# Shaping a nanobody for a bacterial deaminase

The site poses a problem of mixed chemistry: charged side chains lie beside small nonpolar ones, along loops, strands and short helices. A binder must cover the nonpolar surface without burying a charge or backbone polar group that has no partner. The target is a putative bacterial deoxycytidine triphosphate deaminase, and the binder is a 119-residue nanobody.

Target sequence: MILTGPQIGAEVEEGRIAISPFDASLLSPNSYDFQLSSDIGWYARHWWGGHTLDCRRPNPFVRATIPEEGMVLRPGRIYLASTAETIGSEHFVPIIRARSSTARTGLFVHCTADLIDLGSLGRLTLQFHAVQPVRVYPGQRIGQVTFWVPTGRRELYRGKYQGSTLPEPSQIWRDFRAEDPRGSSA

Starting nanobody: QVQLVESGGGLVQPGGSLRLSCAASGSIFSELDMGWYRQAPGEQRESVASMTKDGRTAYADSVKGRFTISRDNAKNTVALQMNSLKPEDTAVYYCHALRISGRRFKSYWGQGTQVTVSS

Here is the predicted structure of the unmutated complex.
């Protein structure tokens, strides 16, 4: 079951949903409109222009600040950004959604990773993909979050991105660690 | 546990000003996200203003441009400067703190202070 906007507000007041800072005017019938922070980054490329991300290793990542006059996001690159708000709940599953007005400019704000696990708490990482050049601004109402009632026994998030305040590059390379290194097996 | 004590409420004429203050104890104040809510008789409590530990703010539309939230980490206080007060601002004003520790968070409330805007 999805929470209504008034219920999201009530759950924030009761301390079962964290949205901080909280602005009740950003509630919609079934969501909360979150704002874009000024923090942004992308994966580095070599001076000769070659860069293939390798899932088996950490990839170099450039961090920057979106200036007040805005930053143009360009096609062909994933940008990692974050919400201005700290968002999370141990009770209701947050799911990132696009706002229609943002999506109509050709800007994807969550590519394919919109599910936020119970107990995750931090600024949410946004994965920008722009179909055409799009300028974005700090404080822009860039997307929305919905909250859903789960069923069954709760298991709370304990993963590698917990408590993040800045966009975090992928740590997929950890999935390729040897479970039983030869030295420790001996 | 966090303890919050509000002060500065009172009776004021329309167009007047008041400054609310909230003293926090029982936790590291610089780690708290602070806010103000209000509740008029017979109404639901509503968010008025909030400020994160790193200084980001949000305001209800009904108070934007008239109210300013501020914090003083040295004094462990958060304040609400209320200008151009209107009768509809009459309410009990509550200080709120959100403490985030690792993956957990907890809300704390003050006792409230009455603000009355009347001729």
């Amino acid at each position: 079951m999805i929470l209504t906007g008034p219920q999201i507000g009530a759950e924030v007041e009761e301390g079962r949903i964290a949205i901080s800072p909280f602005d009740a005017s950003l509630l919609s019938p079934n969501s909360y409109d979150f704002q874009l922070s000024s923090d942004i980054g992308w994966y580095a490329r070599h001076w000769w222009g070659g860069h293939t991300l390798d899932c088996r290793r950490p990839n170099p990542f450039v961090r920057a600040t979106i200036p007040e006059e805005g930053m143009v996001l360009r096609p062909g690159r994933i940008y990692l950004a974050s919400t201005a708000e700290t968002i999370g709940s141990e009770h209701f599953v947050p799911i990132i959604r696009a706002r229609s007005s943002t999506a109509r400019t050709g800007l994807f704000v969550h590519c394919t990773a919109d599910l936020i696990d119970l107990g995750s708490l931090g600024r949410l990482t946004l994965q920008f993909h722009a179909v055409q050049p799009v300028r974005v601004y700090p404080g822009q109402r860039i997307g929305q979050v919905t909250f859903w009632v789960p069923t069954g026994r709760r298991e709370l998030y304990r993963g590698k991105y917990q408590g993040s305040t800045l966009p975090e590059p992928s740590q997929i390379w950890r999935d390729f660690r040897a479970e039983d290194p030869r030295g420790s097996s001996a | 546990q966090v303890q919050l004590v509000e002060s500065g409420g009172g009776l004021v004429q329309p167009g007047g000003s008041l400054r609310l203050s909230c003293a926090a104890s029982g936790s590291i104040f610089s780690e708290l996200d602070m806010g103000w809510y209000r509740q008029a008789p017979g109404e639901q409590r509503e968010s008025v203003a909030s400020m994160t530990k790193d200084g980001r703010t949000a305001y209800a539309d009904s108070v934007k441009g008239r109210f300013t939230i501020s914090r003083d980490n040295a004094k462990n206080t958060v304040a609400l400067q209320m200008n151009s007060l209107k009768p509809e601002d009459t309410a009990v004003y509550y200080c709120h703190a959100l403490r985030i520790s690792g993956r957990r968070f907890k809300s704390y409330w003050g006792q409230g202070t009455q603000v009355t805007v009347s001729s």

All structures and outcomes here are computed, with each mutation judged by a model's rating of the interface rather than by experiment. Numbering runs sequentially along each chain, not by an antibody scheme. Mutations are always in the nanobody, and each design is compared with the current lead, the best so far.

## 1. Positions 59 and 98

Problem: What do Y59→P in CDR2 and L98→F in CDR3 do to the starting nanobody?

Solution: Predicted affinity decreases, so the start remains the lead. Neither version docks convincingly, which leaves no reliable contacts to explain the difference.

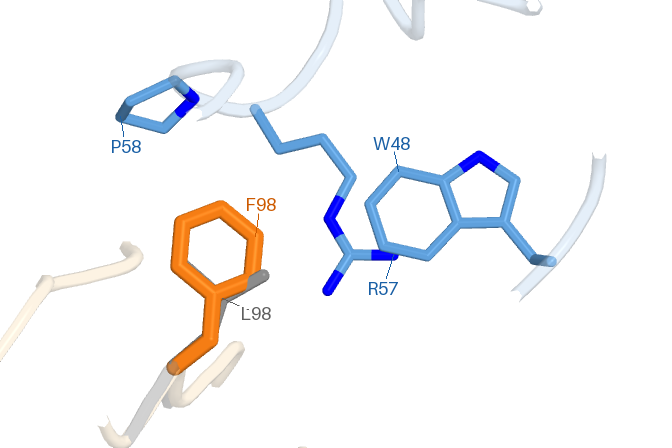
L98→F near target W48, R57 and P58, with the old binder laid onto the new pose; close-ups show old side chains in gray, new ones in orange and target residues in blue. Dashes in these pictures mark polar contacts in a single prediction; some don't hold up in repeat predictions, and the text doesn't count them.

## 2. Positions 57 and 100

Problem: How do T57→I in CDR2 and I100→W in CDR3 fare?

Solution: The pair is inferior by the score and is dropped. Both add nonpolar bulk, but the binding mode stays uncertain and offers no explanation.

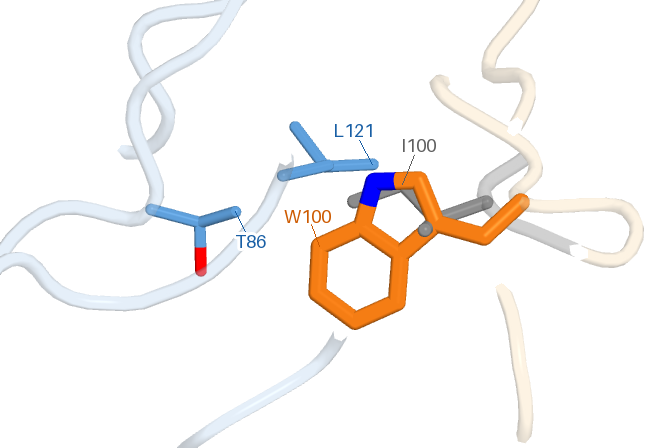
I100→W with target T86 and L121.

## 3. Position 107

Problem: What follows from S107→V in CDR3?

Solution: This mutation is predicted to strengthen binding greatly, and it becomes the current lead. A well-defined complex appears, with valine resting against target E14 and G15. Glycine has no side chain, so its backbone probably offers a surface that valine's methyl groups cover better than serine's hydroxyl.

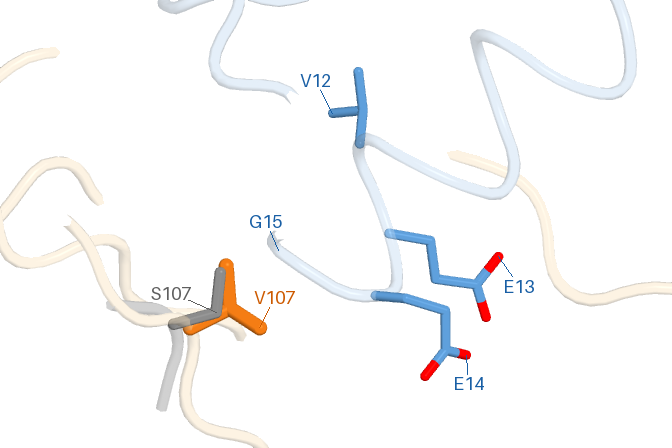
S107→V with target V12, E13, E14 and G15.

## 4. Positions 52 and 105

Problem: What happens with T52→R in CDR2 and F105→D in CDR3?

Solution: Together they are predicted to be very damaging, and the lead stands. In the lead, T52 lies against target P21, while F105 covers target G15 through A18, S89 and L121. The variant has no dependable placement. Either new charge could be costly against nonpolar surface.

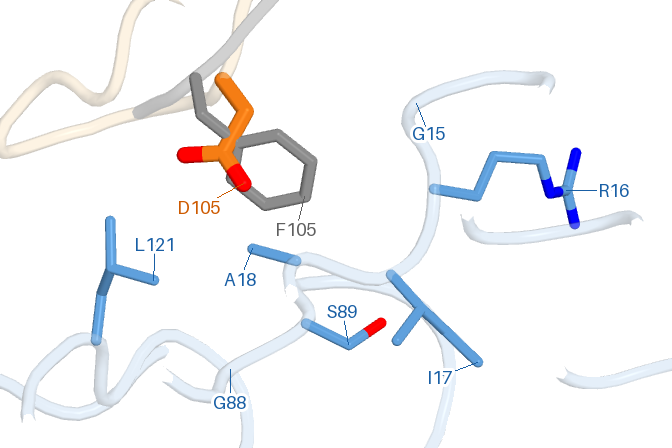
F105→D laid onto the earlier pose, with target G15 through A18 and L121.

## 5. Position 107

Problem: How does V107→L compare?

Solution: Leucine is predicted to weaken binding, so valine stays. It still meets target G15 but trades E14 for E13. The longer side chain may fit this shallow surface less snugly.

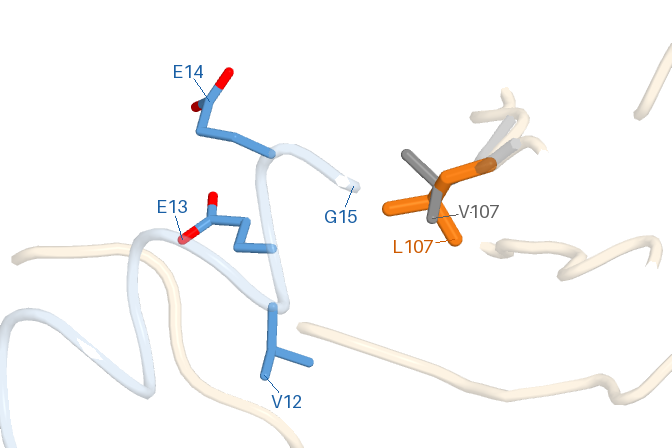
V107→L with target E13, E14 and G15.

## 6. Positions 50 and 56

Problem: What is the effect of S50→T and R56→K, both in CDR2?

Solution: Predicted affinity falls sharply, and neither is kept. The lead's S50 hydrogen-bonds to the backbone of target F22. Its R56 touches target P21 and bonds to the A84 backbone, but sits near the like charge of target R123. The variant cannot be placed reliably. Lysine keeps that charge with fewer hydrogen-bond donors, and threonine may crowd the backbone; either could matter.

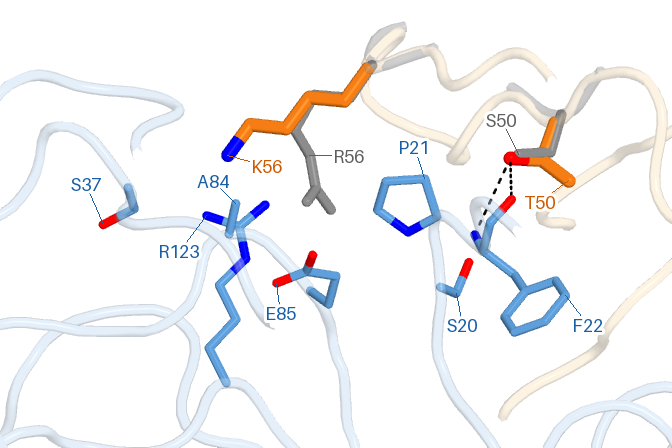
R56→K and S50→T with target P21, F22, A84 and R123.

## 7. Positions 50 and 56

Problem: What about S50→N with R56→L?

Solution: This pair is predicted to be advantageous and joins the lead. N50 preserves the hydrogen bond to target F22. L56 keeps contact with target P21, giving up the A84 bond but removing the positive charge near R123. Elsewhere, binder R103 gains a bond to the backbone of target Y157. Relief of repulsion is a plausible cause, though neither mutation is tested alone.

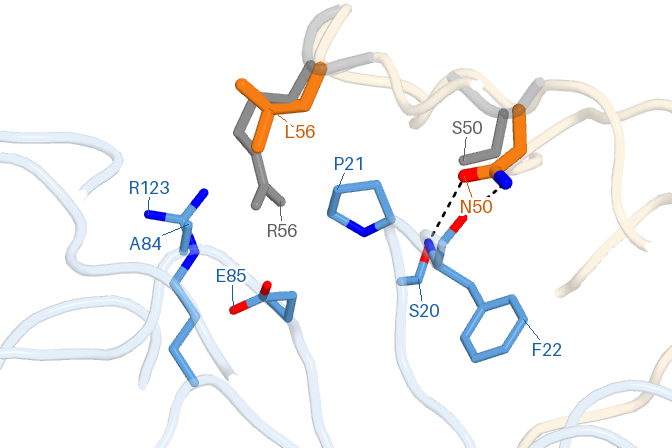
R56→L and S50→N with target P21, F22, A84 and R123.

## 8. Positions 58 and 107

Problem: What comes of A58→Y in CDR2 with V107→S?

Solution: The design is far inferior by the score and is set aside. The lead's A58 sits against target D23 and its V107 against target G15; the variant has no clear docking mode. Restoring serine undoes the mutation from design 3, and tyrosine may also be too large.

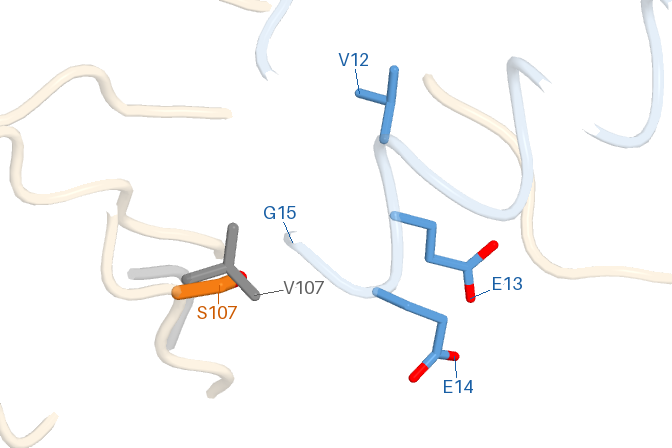
V107→S laid onto the earlier pose, with target E13, E14 and G15.

## 9. Positions 96 and 105

Problem: How do the CDR3 mutations H96→S and F105→W perform?

Solution: They are predicted to weaken binding severely, and the lead is unchanged. The complex becomes uncertain. Tryptophan may overfill phenylalanine's place between target G15 and L121. H96 has no consistent target contact, but it could support the loop.

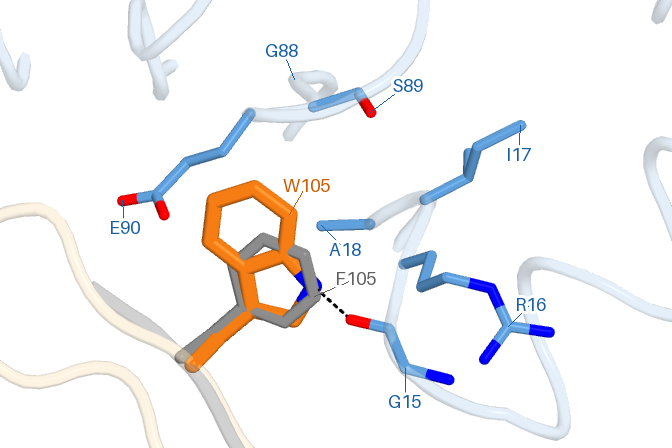
F105→W with target G15 through A18 and G88 through E90.

## 10. Positions 59 and 105

Problem: What do Y59→L and F105→M change?

Solution: Predicted affinity decreases, so both are discarded. Residue 59 only grazes target D23, before and after. Methionine reaches the same target residues as phenylalanine, while binder R103 loses contact with target Q162. A flexible chain may fill the space less well than a flat ring, though the leucine could contribute.

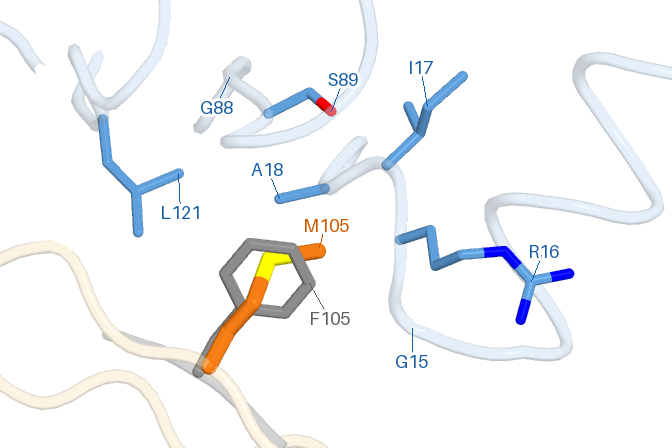
F105→M with target G15 through A18 and L121.

## 11. Positions 58 and 105

Problem: Where does A58→Y with F105→H leave the design?

Solution: The combination is predicted to be very harmful and is not carried forward. No trustworthy arrangement remains. Histidine is smaller and more polar than the ring that covers target I17, A18 and L121, and tyrosine may crowd target D23. Their effects cannot be separated.

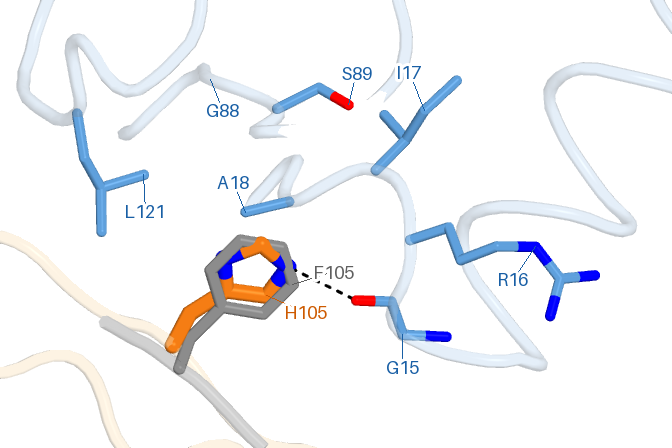
F105→H with target G15 through A18 and L121.

## 12. Position 103

Problem: What does R103→H do in CDR3?

Solution: It is predicted to be harmless, with no clear gain, so arginine stays. Histidine keeps the contact with target Q162 but loses the hydrogen bond to the Y157 backbone. That bond apparently contributes little.

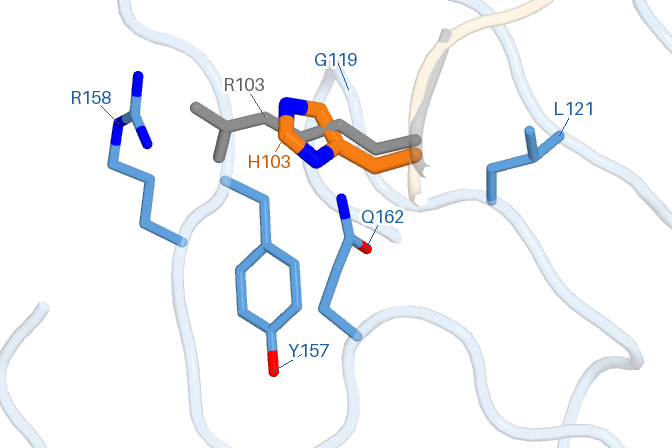
R103→H with target Y157, R158 and Q162.

## 13. Positions 52 and 59

Problem: How do T52→S and Y59→I work out?

Solution: Predicted affinity increases, and both enter the lead. Serine touches target P21 more lightly than threonine, isoleucine skims target D23 as tyrosine does, and binder R103 loses its bond to target Y157. These contacts do not explain the gain.

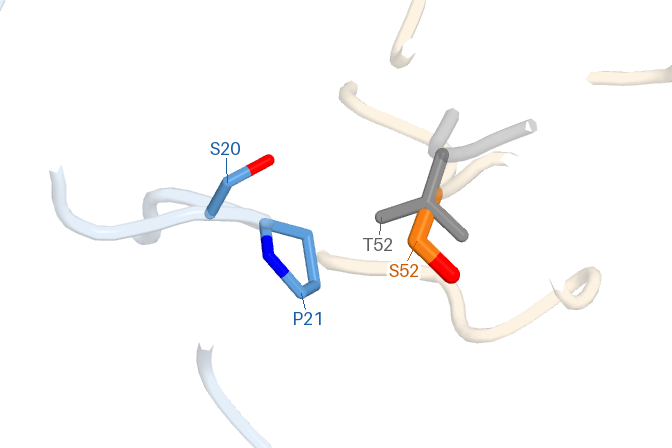
T52→S with target S20 and P21.

## 14. Position 58

Problem: What is the result of A58→G?

Solution: Glycine is predicted to be highly damaging, so alanine remains. Close contact with target D23 gives way to faint contact with P21, F22 and D23. Losing the methyl group probably costs packing and may loosen the binder's backbone.

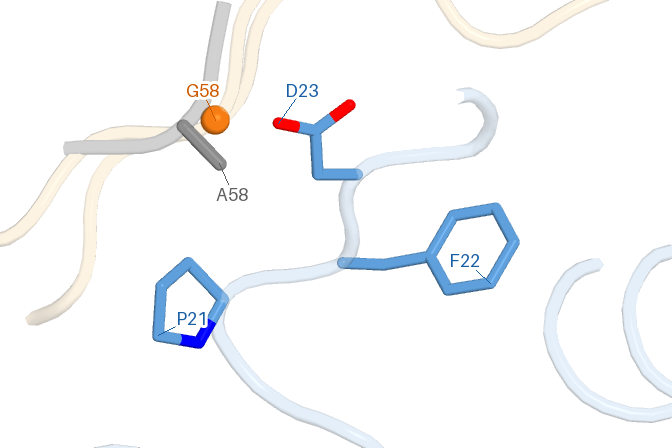
A58→G with target P21, F22 and D23.

## 15. Positions 56 and 107

Problem: What happens when L56→Y accompanies V107→L?

Solution: The pair is predicted to be tolerated but does not displace the lead. Tyrosine keeps leucine's contacts with target P21 and A84 and adds S37 and R123, while L107 adds target E13. Binder D33 and D54 gain contact with target S20 and R123 respectively, and F105 loses target R16. Tyrosine may offset the cost seen in design 5, although the background has since changed.

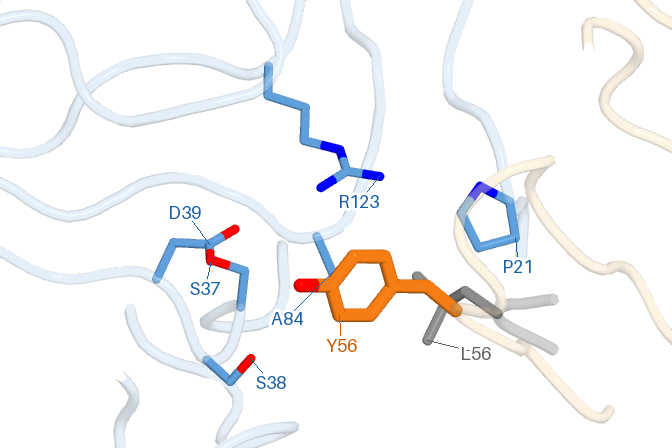
L56→Y with target P21, S37, A84 and R123.

## 16. Position 52

Problem: How does S52→H compare?

Solution: Predicted affinity is about the same, and serine is retained. Histidine lies against target S20 and P21, where serine only brushes P21. There is room for a ring, but the extra contact brings no evident benefit.

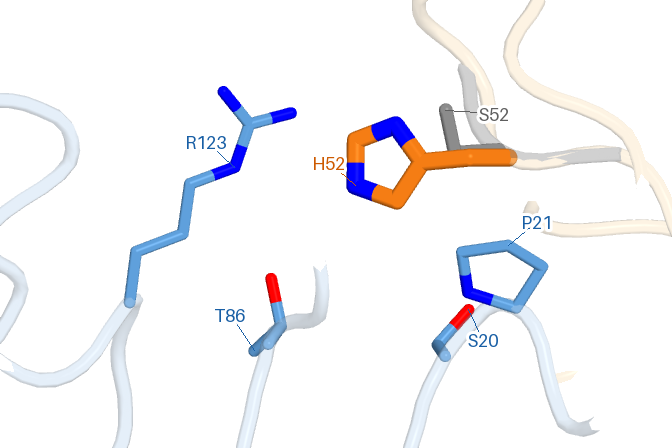
S52→H with target S20 and P21.

## 17. Positions 50 and 105

Problem: What follows from N50→D with F105→W?

Solution: Predicted affinity drops steeply, and neither is adopted. D50 keeps the bond to target F22 and adds contact with P21, but brings a negative charge. Tryptophan bonds to the backbone of target G15 and shifts from R16 and I17 toward G88, S89 and E90. The charge, the displaced ring or both could be responsible.

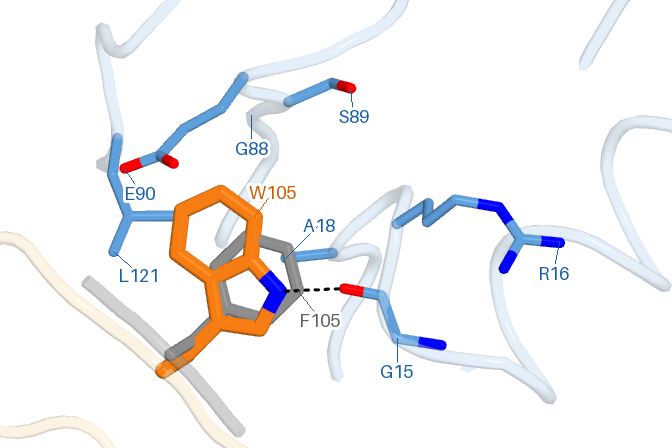
F105→W with target G15, A18, G88, S89, E90 and L121.

## What this target wants

The best design is design 13, which carries S50→N, T52→S, R56→L, Y59→I and S107→V. It is far superior to the start by the score, and its interface is predicted with confidence.

Final nanobody: QVQLVESGGGLVQPGGSLRLSCAASGSIFSELDMGWYRQAPGEQRESVANMSKDGLTAIADSVKGRFTISRDNAKNTVALQMNSLKPEDTAVYYCHALRISGRRFKVYWGQGTQVTVSS

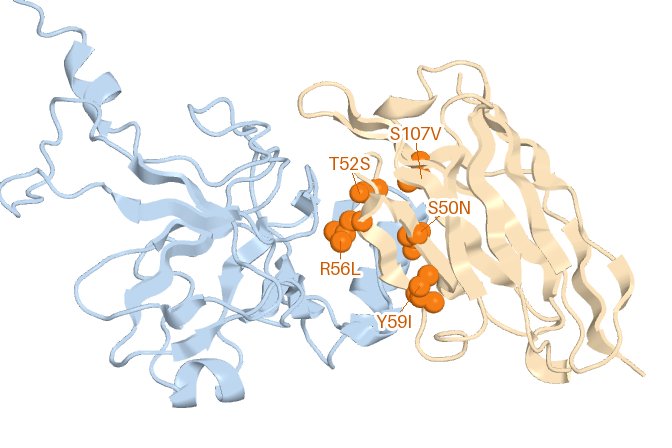
The final complex, with the target in pale blue, the binder in pale orange and side chains that differ from the start as orange spheres.

In CDR3, the predictions favor compact valine at 107 against target G15, the clearest single gain. They also favor phenylalanine at 105, across target G15 through A18 and L121. Every design replacing it scores lower, though each carries a second mutation.

In CDR2, they favor alanine at 58 against target D23, a neutral hydrogen-bonding residue such as asparagine at 50 for the F22 backbone, and uncharged leucine or tyrosine at 56 over P21 and A84. Serine at 52 and isoleucine at 59 help as a pair. Positions 52 and 103 both accept histidine.

Other modelled contacts go untested. Binder D54 forms a salt bridge with target R123, binder D33 hydrogen-bonds to target S20, and binder I100 covers target T86 and L121. Framework residues Y37, R45 and W109 gather around target E13, with R45 forming a salt bridge.

The predictions argue against serine at 107 and glycine at 58. On the weaker evidence of paired mutations, they also disfavor tyrosine at 58, added charge at 50 or 52, a positive residue at 56, and any replacement tried for F105.